The target is a DUF2917 domain-containing protein from Aquabacterium sp.

Target sequence, possibly a single domain of the protein: MPTPSWHCLPSGGVLRLSLRQGEVLLVRRGRLWLTREGDAVDHLLEAGRGHVSTCAESVVVEAVGAQPCGFERHSVCAVAGSGVVSAAGRG

Starting nanobody binder, numbered sequentially along the chain: QVQLQESGGGLVQAGGSLRLSCAASGRTSNIFLMAWFRQTPGKEREFVAAITWEDDQTLYADSVKGRLTISRGNAKNTVSLQMNVLKPDDTAVYYCAALSFSEYSSEWYWGQGTQVTVSS

Predicted starting complex, target first:
């Protein structure tokens, strides 16, 4: 298996993810609708776009449009080995 | 592939400031984020800061929060790490890294590192 985890959601497929601080979702194909718990703003991620978690969070992702969605899940902290990644939001 | 070149390291007194730069070259069109890591002898490389390429979202390790600032550099495909109120504990080799994606998967690329030494 590749080091980042690969996910494929059929059109209309929904998945809940528990993301740690410093985790990255990278959309490779299709479109992903991302909803963060406790956040009023939804995010539409096209292929080539992604999401970085600045804190531990739960998100719901949905493959939208007629095509399935393929995305990768990476961790910045896992690449670095040890070390705690701290939240720093958009400025 | 992506090549990364760090610059700006050196010797500085405690409480001082330093600005590191990293220039990316090669196949840079698919960079998702760039980051700084650091390593002291005998320890594992640790995350310092990251910035996303498209929307400049930033992320910092707790140990550097409020003192170090990552930003896009003035030159094309460049990031900077502004380092303020430096402490002897900040002494390390600082590495630039980039997360980019290939035709089939995402890959991390690394620079050669630049030494930062903070004296008391």
């Amino acid at each position: 298996m590749p080091t980042p985890s690969w996910h494929c959601l059929p059109s209309g497929g929904v998945l809940r993810l528990s993301l740690r601080q410093g985790e990255v979702l990278l959309v490779r194909r299709g479109r992903l609708w991302l909803t963060r718990e406790g956040d009023a703003v939804d995010h539409l991620l096209e292929a080539g776009r992604g999401h970085v978690s600045t804190c531990a969070e739960s998100v719901v992702v949905e493959a939208v449009g007629a095509q399935p969605c393929g995305f990768e899940r990476h961790s910045v902290c896992a690449v670095a080995g040890s070390g705690v990644v701290s939240a720093a939001g958009r400025g | 592939q992506v090549q990364l070149q760090e610059s700006g390291g050196g010797l500085v007194q405690a409480g001082g400031s330093l600005r590191l730069s990293c220039a990316a070259s090669g196949r840079t069109s698919n960079i998702f984020l760039m980051a700084w890591f650091r390593q002291t002898p005998g320890k594992e490389r640790e995350f310092v800061a990251a910035i996303t390429w498209e929307d400049d979202q930033t992320l910092y390790a707790d140990s550097v929060k409020g003192r170090l600032t990552i930003s896009r550099g003035n030159a094309k495909n460049t990031v900077s790490l502004q380092m303020n109120v430096l402490k002897p504990d900040d002494t390390a080799v600082y590495y630039c890294a980039a997360l980019s994606f290939s035709e089939y998967s995402s890959e991390w690329y690394w620079g050669q590192g630049t030494q930062v030494t903070v004296s008391s």

Everything said here about binding comes from computed structures and computed outcomes, with nothing measured in the lab.

The first mutant, F101V in the binder's CDR3, leaves computed binding about where it was, so the starting design remains the running best. Phe101 lies across the target's Leu26, Arg28 and Gly48, while the shorter valine reaches only Leu26. The binder also shifts, bringing its Phe32 and Glu54 against the target's Arg49, with Glu54 forming a salt bridge. These gains may offset the loss of the ring.

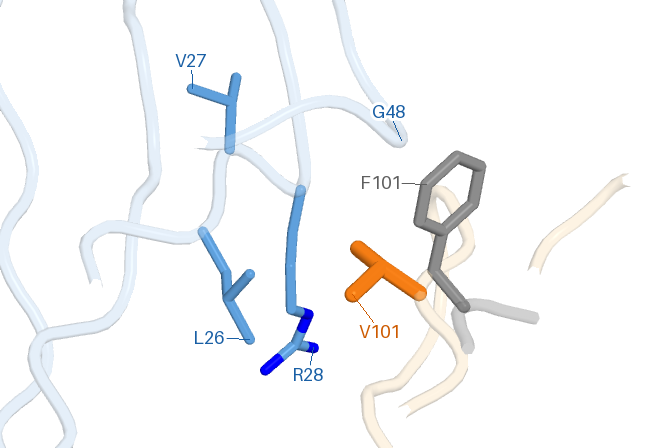
F101V near the target's Leu26, Arg28 and Gly48, with the old binder laid onto the new pose, the old side chain in gray, the new one in orange and target residues in blue. The close-ups each come from a single predicted structure, whose polar contacts are dashed; the text goes by what most predictions agree on, which may be fewer bonds.

With D56G, in CDR2, the modelled interaction gets stronger, and this mutant becomes the running best. Neither aspartate nor glycine keeps in touch with the target, so the effect is probably indirect. The binder's Gln57 gains a hydrogen bond to the backbone of the target's Gly50, and binder residues Phe32 and Glu54 meet the target's Arg49, although Phe32 and Thr52 let go of its Val52. Glycine can adopt backbone angles that other residues find costly, which may help the loop settle.

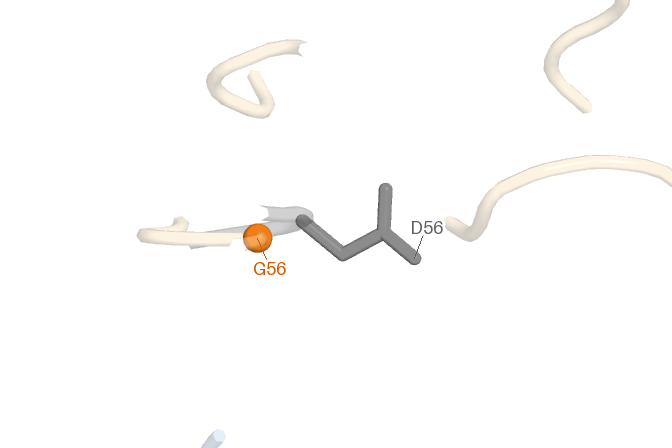
D56G, with no target residue close enough to be drawn.

S106Q, in CDR3, ranks lower than the running best and is dropped. Ser106 hydrogen-bonds to the target's Glu72 and His74, and glutamine keeps only Glu72. The binder moves, costing its Gln57 the hydrogen bonds to the target backbone at Gly50 and Val52. Both side chains are polar, but the longer one seems to put its polar end in a less useful place.

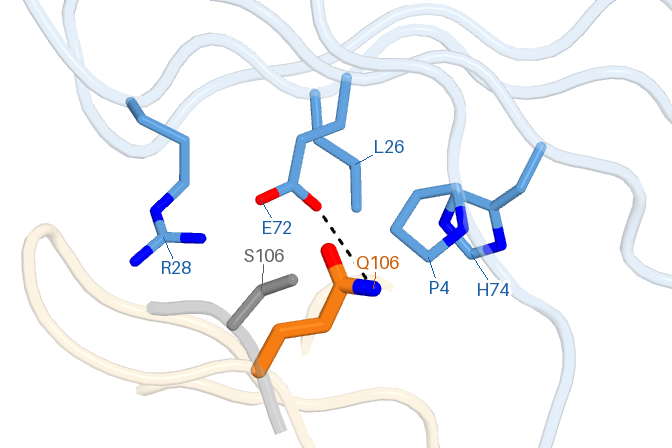
S106Q among the target's Leu26, Arg28, Glu72 and His74.

One position back, S105K is expected to reduce affinity and is not kept. Ser105 only grazes the target's Arg28, whereas Lys105 makes a backbone hydrogen bond to it, and the binder's Ser106 bonds to it too. But the binder repositions, its Gln57 loses its hold on the target backbone, and its Phe32 leaves the target's Arg49. The gain at CDR3 apparently fails to cover the losses in the other loops.

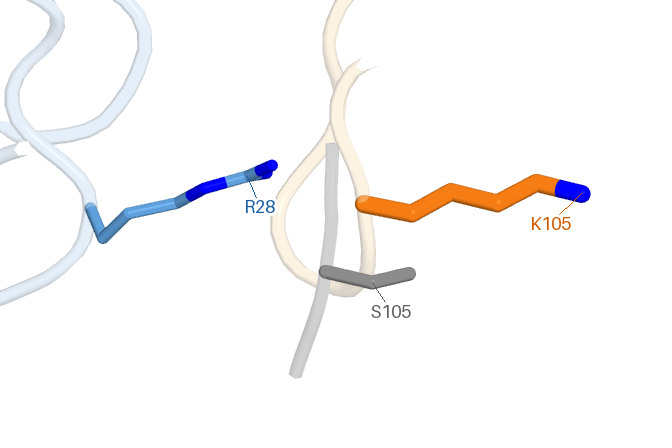
S105K beside the target's Arg28.

Computed binding goes down with W108F, so tryptophan stays at this CDR3 position. Trp108 rests against Val76 in a helical stretch of the target, and the smaller phenylalanine hardly reaches it. The binder slides as well, again breaking the hydrogen bonds from its Gln57. Being aromatic does not seem sufficient here, and the wider reach of the tryptophan ring probably matters.

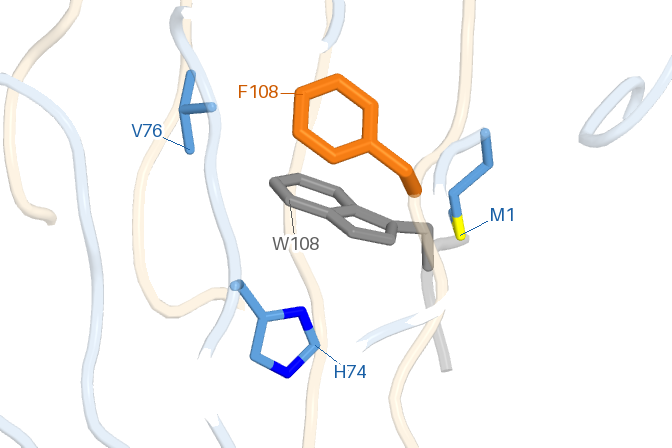
W108F with the target's His74 and Val76.

The CDR2 pair T52M and L59Q is far inferior by the score, and both edits are discarded. The binder's Thr52 only brushes the target's Val52, and methionine makes equally faint contact with Arg49 and Gly50. Leu59 covers the target's Gly22, Val52 and Thr54, while glutamine lies against His51 and Val52 and hydrogen-bonds to the backbone of Gly50 and Val52.

In the altered pose, the binder's Asp55 gains a salt bridge to the target's Arg49, but its Phe32 leaves the target's Val24 and its Phe47 moves off Val76. New polar contacts may be poor compensation for that hydrophobic packing, though neither edit can be blamed individually.

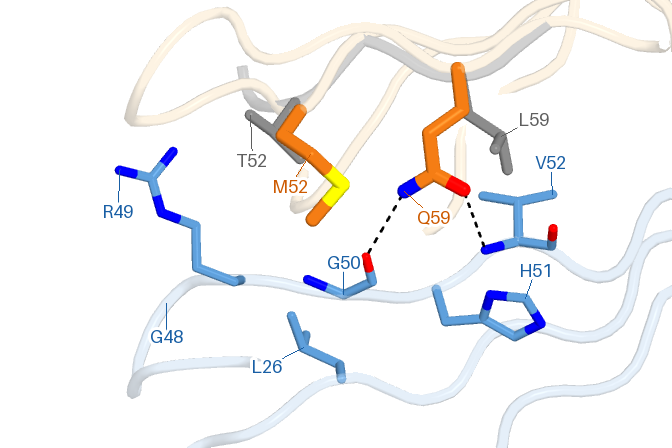
T52M and L59Q near the target's Arg49, Gly50, His51 and Val52, with the old binder laid onto the new pose.

F101T weakens the modelled interaction and is set aside. Like valine earlier, threonine holds the target's Leu26 but gives up the ring's contacts with Arg28 and Gly48. The binder also shifts, and its Gln57 comes away from the target's Gly50 and Val52. Threonine is about the size of valine, so its hydroxyl may suit the greasy Leu26 less well. The comparison is loose, however, because valine was tried before D56G.

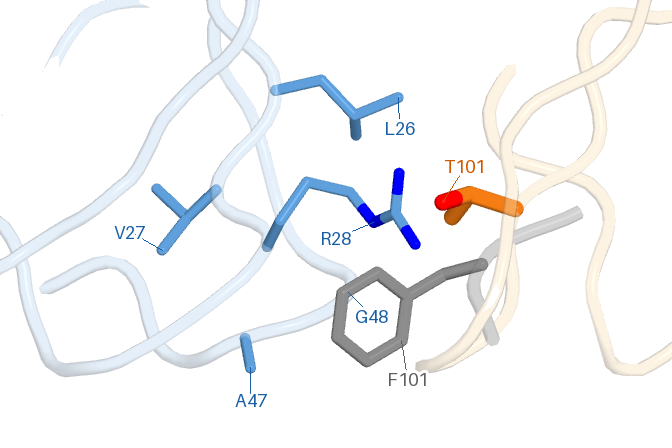
F101T near the target's Leu26, Arg28 and Gly48.

In CDR1, F32L sends computed binding sharply down, and phenylalanine is retained. Its ring spans the target's Val24, Leu26, Arg49 and Gly50, whereas leucine finds no lasting contact at all. The binder is displaced and loses its Gln57 hydrogen bonds too. Leucine is also hydrophobic, so the likely difference is shape: a broad, flat ring can cover these strands of the target in a way that a branched chain cannot.

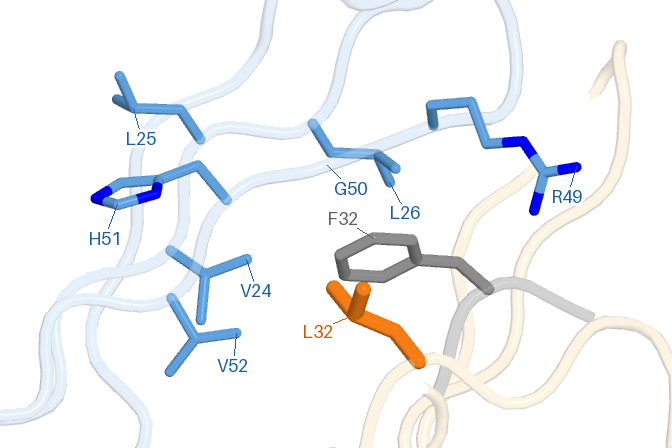
F32L with the target's Val24, Leu26, Arg49 and Gly50.

Y104I, in CDR3, is expected to enhance affinity and joins D56G in the running best. Tyrosine and isoleucine both hydrogen-bond to the target's Arg28 through their backbone, so the local contact does not explain the gain. The binder reseats itself, with its Phe32 meeting the target's His51, its Thr52 meeting Val52, and its Ser106 adding a backbone hydrogen bond to Glu72. It gives up packing against the target's Arg49 and the bond from its own Gln57 to the target's Gly50. Isoleucine may simply favor a loop shape that fits better overall.

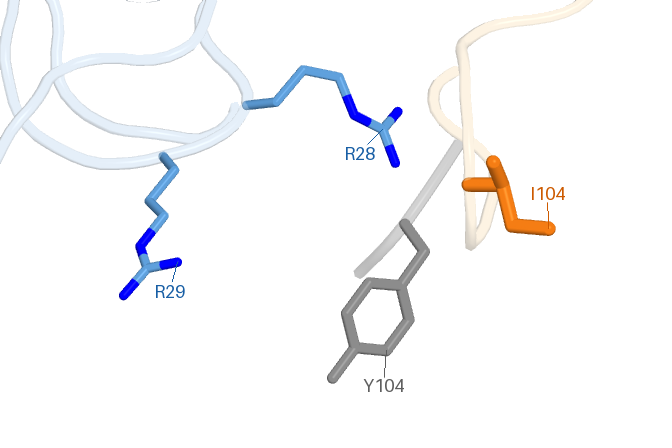
Y104I next to the target's Arg28 and Arg29.

The S102Y mutant ranks far lower and goes no further. Ser102, in CDR3, makes a backbone hydrogen bond to the target's Arg28, which dwindles to a glancing contact with tyrosine. The binder's Leu99 also loses the target's Leu26, and its Phe32 trades His51 for Val52. A bulky ring probably keeps this part of the loop from lying close to the arginine.

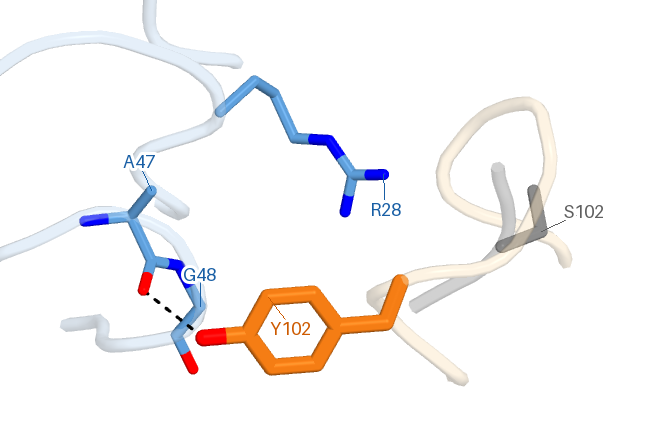
S102Y near the target's Arg28, Ala47 and Gly48, with the old binder laid onto the new pose.

L33I, in CDR1, makes the modelled interaction much weaker and is rejected. Leu33 has no consistent contact with the target, while isoleucine nestles against its Val24 and Val52, which looks like a good hydrophobic match. Yet the binder's Phe32 loses the target's His51, and its Leu99 loses Leu26. Isoleucine branches close to the backbone and may nudge these residues out of place, though the contacts only partly account for so large a drop.

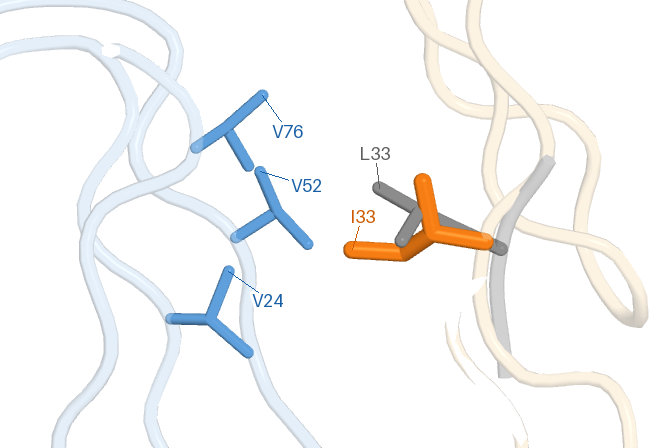
L33I with the target's Val24, Val52 and Val76.

S106Q, now tried on the design carrying Y104I, is expected to reduce affinity greatly, and serine stays. In this setting Ser106 hydrogen-bonds to the target's Arg28 and Glu72, with its backbone also bonding to Glu72. Glutamine merely skims these residues, along with Leu26 and His74. The binder's Glu103 loses its backbone bond to the target's Arg28, and its Leu99 comes off His74. Framework and CDR2 contacts appear elsewhere, but they seem unable to replace this polar network.

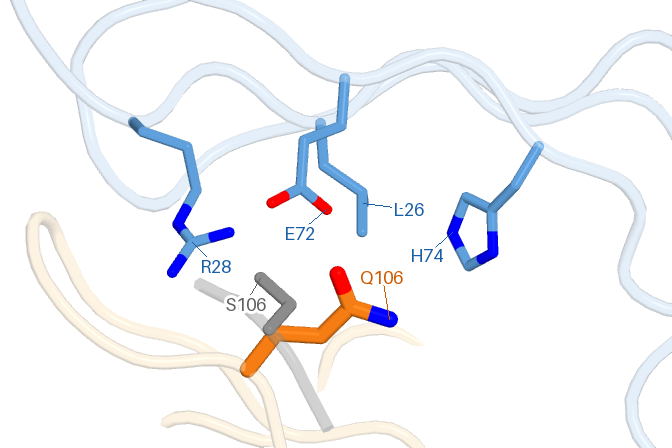
S106Q in the Y104I design, with the target's Leu26, Arg28, Glu72 and His74.

Computed binding falls steeply with T52Y, leaving the running best unchanged. The binder's Thr52 sits against the target's Val52, and tyrosine keeps that contact while adding a hydrogen bond to the valine's backbone. The binder moves, however, pulling its Phe32 off the target's Val24 and His51 and its Phe37 off Val79. Even a new salt bridge from the binder's Glu44 to the target's Arg20 does not rescue it. A large side chain here probably forces a poorer fit across the interface.

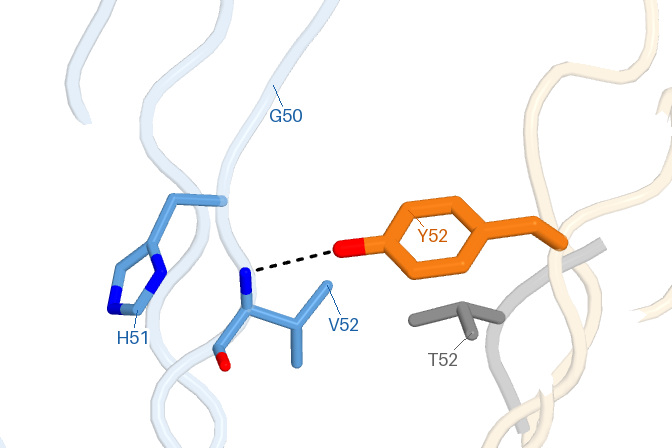
T52Y beside the target's Gly50, His51 and Val52.

S106G is inferior by the score and is not carried forward. Glycine preserves the backbone hydrogen bond to the target's Glu72, but it has no hydroxyl for serine's side-chain bonds to Arg28 and Glu72. Little else changes, apart from a new backbone bond between the binder's Tyr60 and the target's Gln21. This suggests that the hydroxyl itself contributes and that small size alone is not enough.

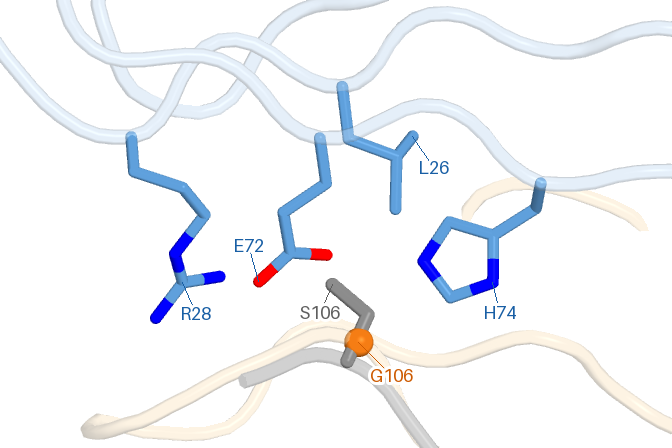
S106G with the target's Arg28, Glu72 and His74.

S106R also ranks lower, so serine holds its place. Arginine replaces serine's hydrogen bonds with a salt bridge to the target's Glu72 and leans on Pro4 and His74, but it brings a positive charge close to the target's Arg28. The binder's Ile104 loses its backbone bond to that arginine, and its Leu99 loses the target's Leu26 and His74. With opposite charges so near each other on the target, a short, neutral hydroxyl that bonds to both appears to be the better match.

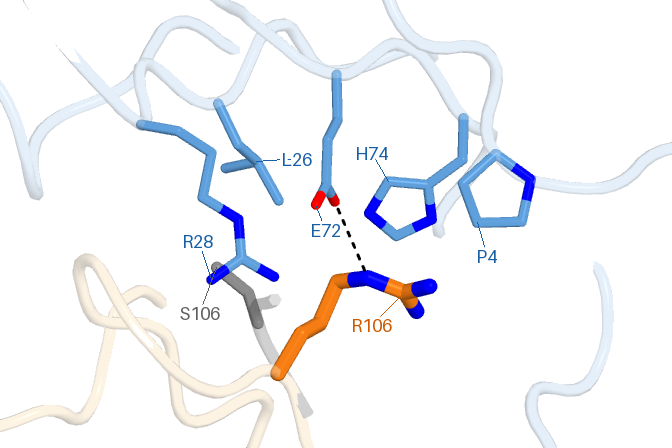
S106R among the target's Pro4, Arg28, Glu72 and His74.

When S102G and S105K are made together, computed binding goes up, and both edits enter the running best. Gly102 keeps the backbone hydrogen bond that serine made to the target's Arg28, while Lys105, like the serine before it, only lightly touches Arg28 and Glu72. The contacts therefore do not explain the improvement. Glycine might ease the bend of CDR3, and lysine might feel some attraction to Glu72. Neither can take the credit, since S102G is not tested alone and S105K alone ranked lower on an earlier design.

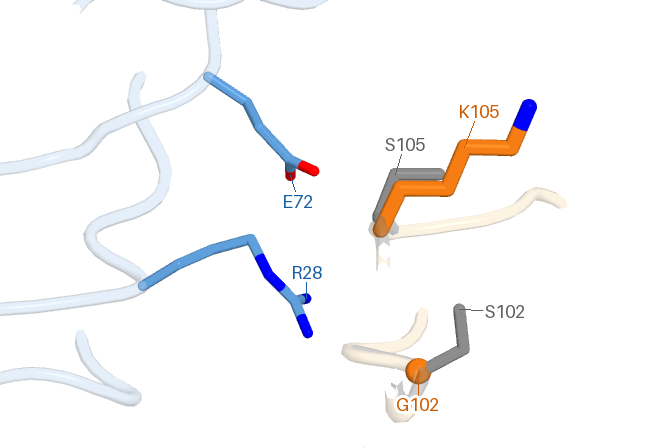
S102G and S105K near the target's Arg28 and Glu72.

Combining L59Y in CDR2 with L99M in CDR3 makes the modelled interaction far weaker, and both leucines stay. Leu59 lies against the target's Gln21 and Thr54, whereas tyrosine contacts Val52 and Thr54. Leu99 covers the target's Val24, Leu26 and His74, and methionine misses Leu26. The binder adopts a different pose altogether, suggesting that the pair upsets the original fit, but the two effects cannot be separated.

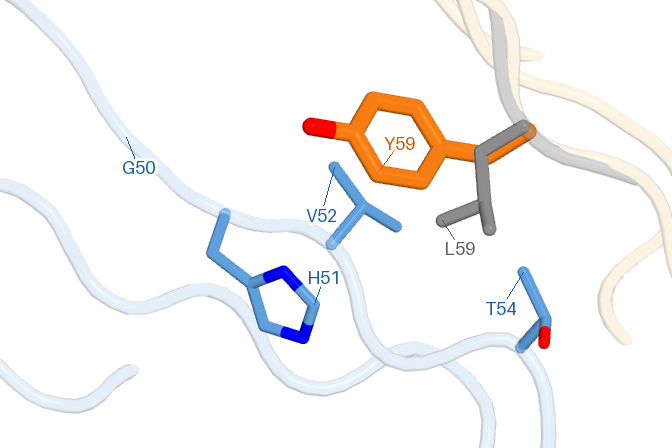
L59Y near the target's Val52 and Thr54, with the old binder laid onto the new pose.

K105P is expected to lower affinity and is left out. Proline, like lysine, makes only faint contact with the target's Arg28 and Glu72, so the changes show up elsewhere. The backbone hydrogen bond to Arg28 passes from the binder's Gly102 to its Phe101, which loses the target's Arg49, and the binder's Phe32 slips off His51. Proline's rigid ring may bend CDR3 into a less suitable shape.

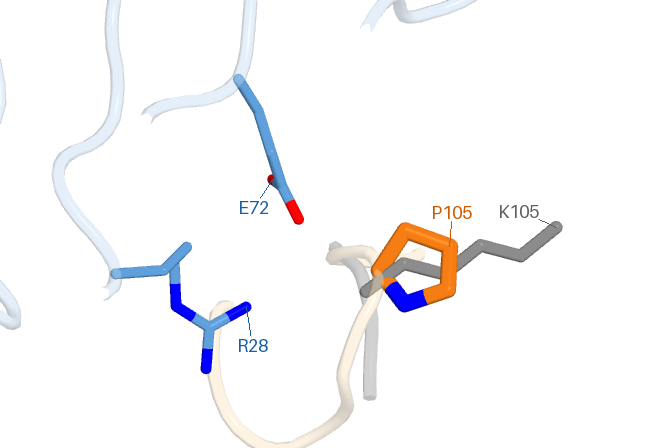
K105P with the target's Arg28 and Glu72.

With G102R, computed binding goes down, and glycine is kept. Both residues make the same backbone hydrogen bond to the target's Arg28, so the contacts offer no clear cause. A positive side chain near that arginine may be unwelcome. Taken with the tyrosine result, it also suggests that this position prefers a small residue.

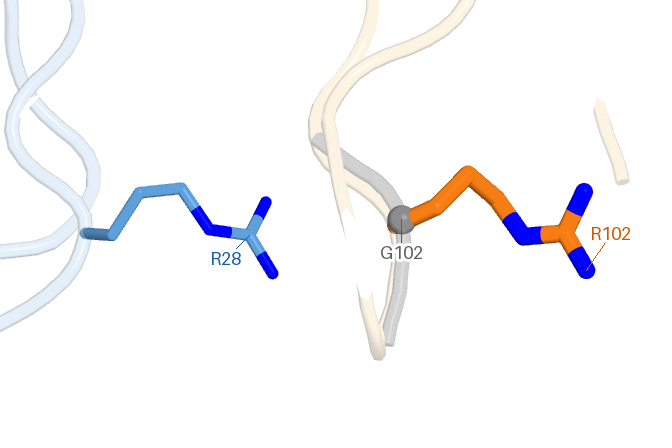
G102R beside the target's Arg28.

The best design overall carries D56G, S102G, Y104I and S105K. It ranks far higher than the starting nanobody, and its interface is predicted with confidence.

Final sequence: QVQLQESGGGLVQAGGSLRLSCAASGRTSNIFLMAWFRQTPGKEREFVAAITWEDGQTLYADSVKGRLTISRGNAKNTVSLQMNVLKPDDTAVYYCAALSFGEIKSEWYWGQGTQVTVSS

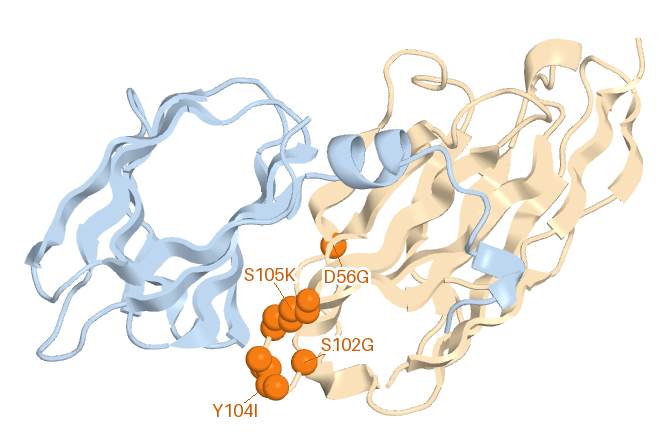
The final complex, with the target in pale blue, the binder in pale orange and the side chains that differ from the start as orange spheres.

The predictions favor a binder that covers the target's strands around Val24, Leu26 and Val52 with well-fitted hydrophobic side chains. The broad ring of the binder's Phe32 appears central, supported by Leu99 and Phe101, although valine at 101 is tolerated in the starting design. Alongside them, the binder's compact Thr52 meets the target's Val52, and its Leu59 meets Gln21 and Thr54. The target's helical Val76, Val79 and Ala80 are covered by the binder's aromatic Phe37, Phe47, Trp108 and Trp110. Of these only Trp108 is tested, and the larger ring is preferred.

At the target's Arg28 and Glu72, the models favor a close-lying CDR3 that offers backbone hydrogen bonds from positions 102 to 104 and a serine at 106. That means a small residue at 102, and isoleucine over tyrosine at 104. Lysine at 105 is supported only in the design that also has Gly102 and Ile104. Glycine at binder position 56 helps without touching the target, probably through loop shape.

The predictions argue against bulk at binder positions 52 and 102, leucine at 32, isoleucine at 33, threonine at 101, proline at 105, and lengthening or removing the side chain at 106. They also caution against judging an edit by the contact it adds, since a new hydrogen bond or salt bridge often comes with weaker computed binding when Phe32, Leu99 or the CDR3 backbone loses its place on the target.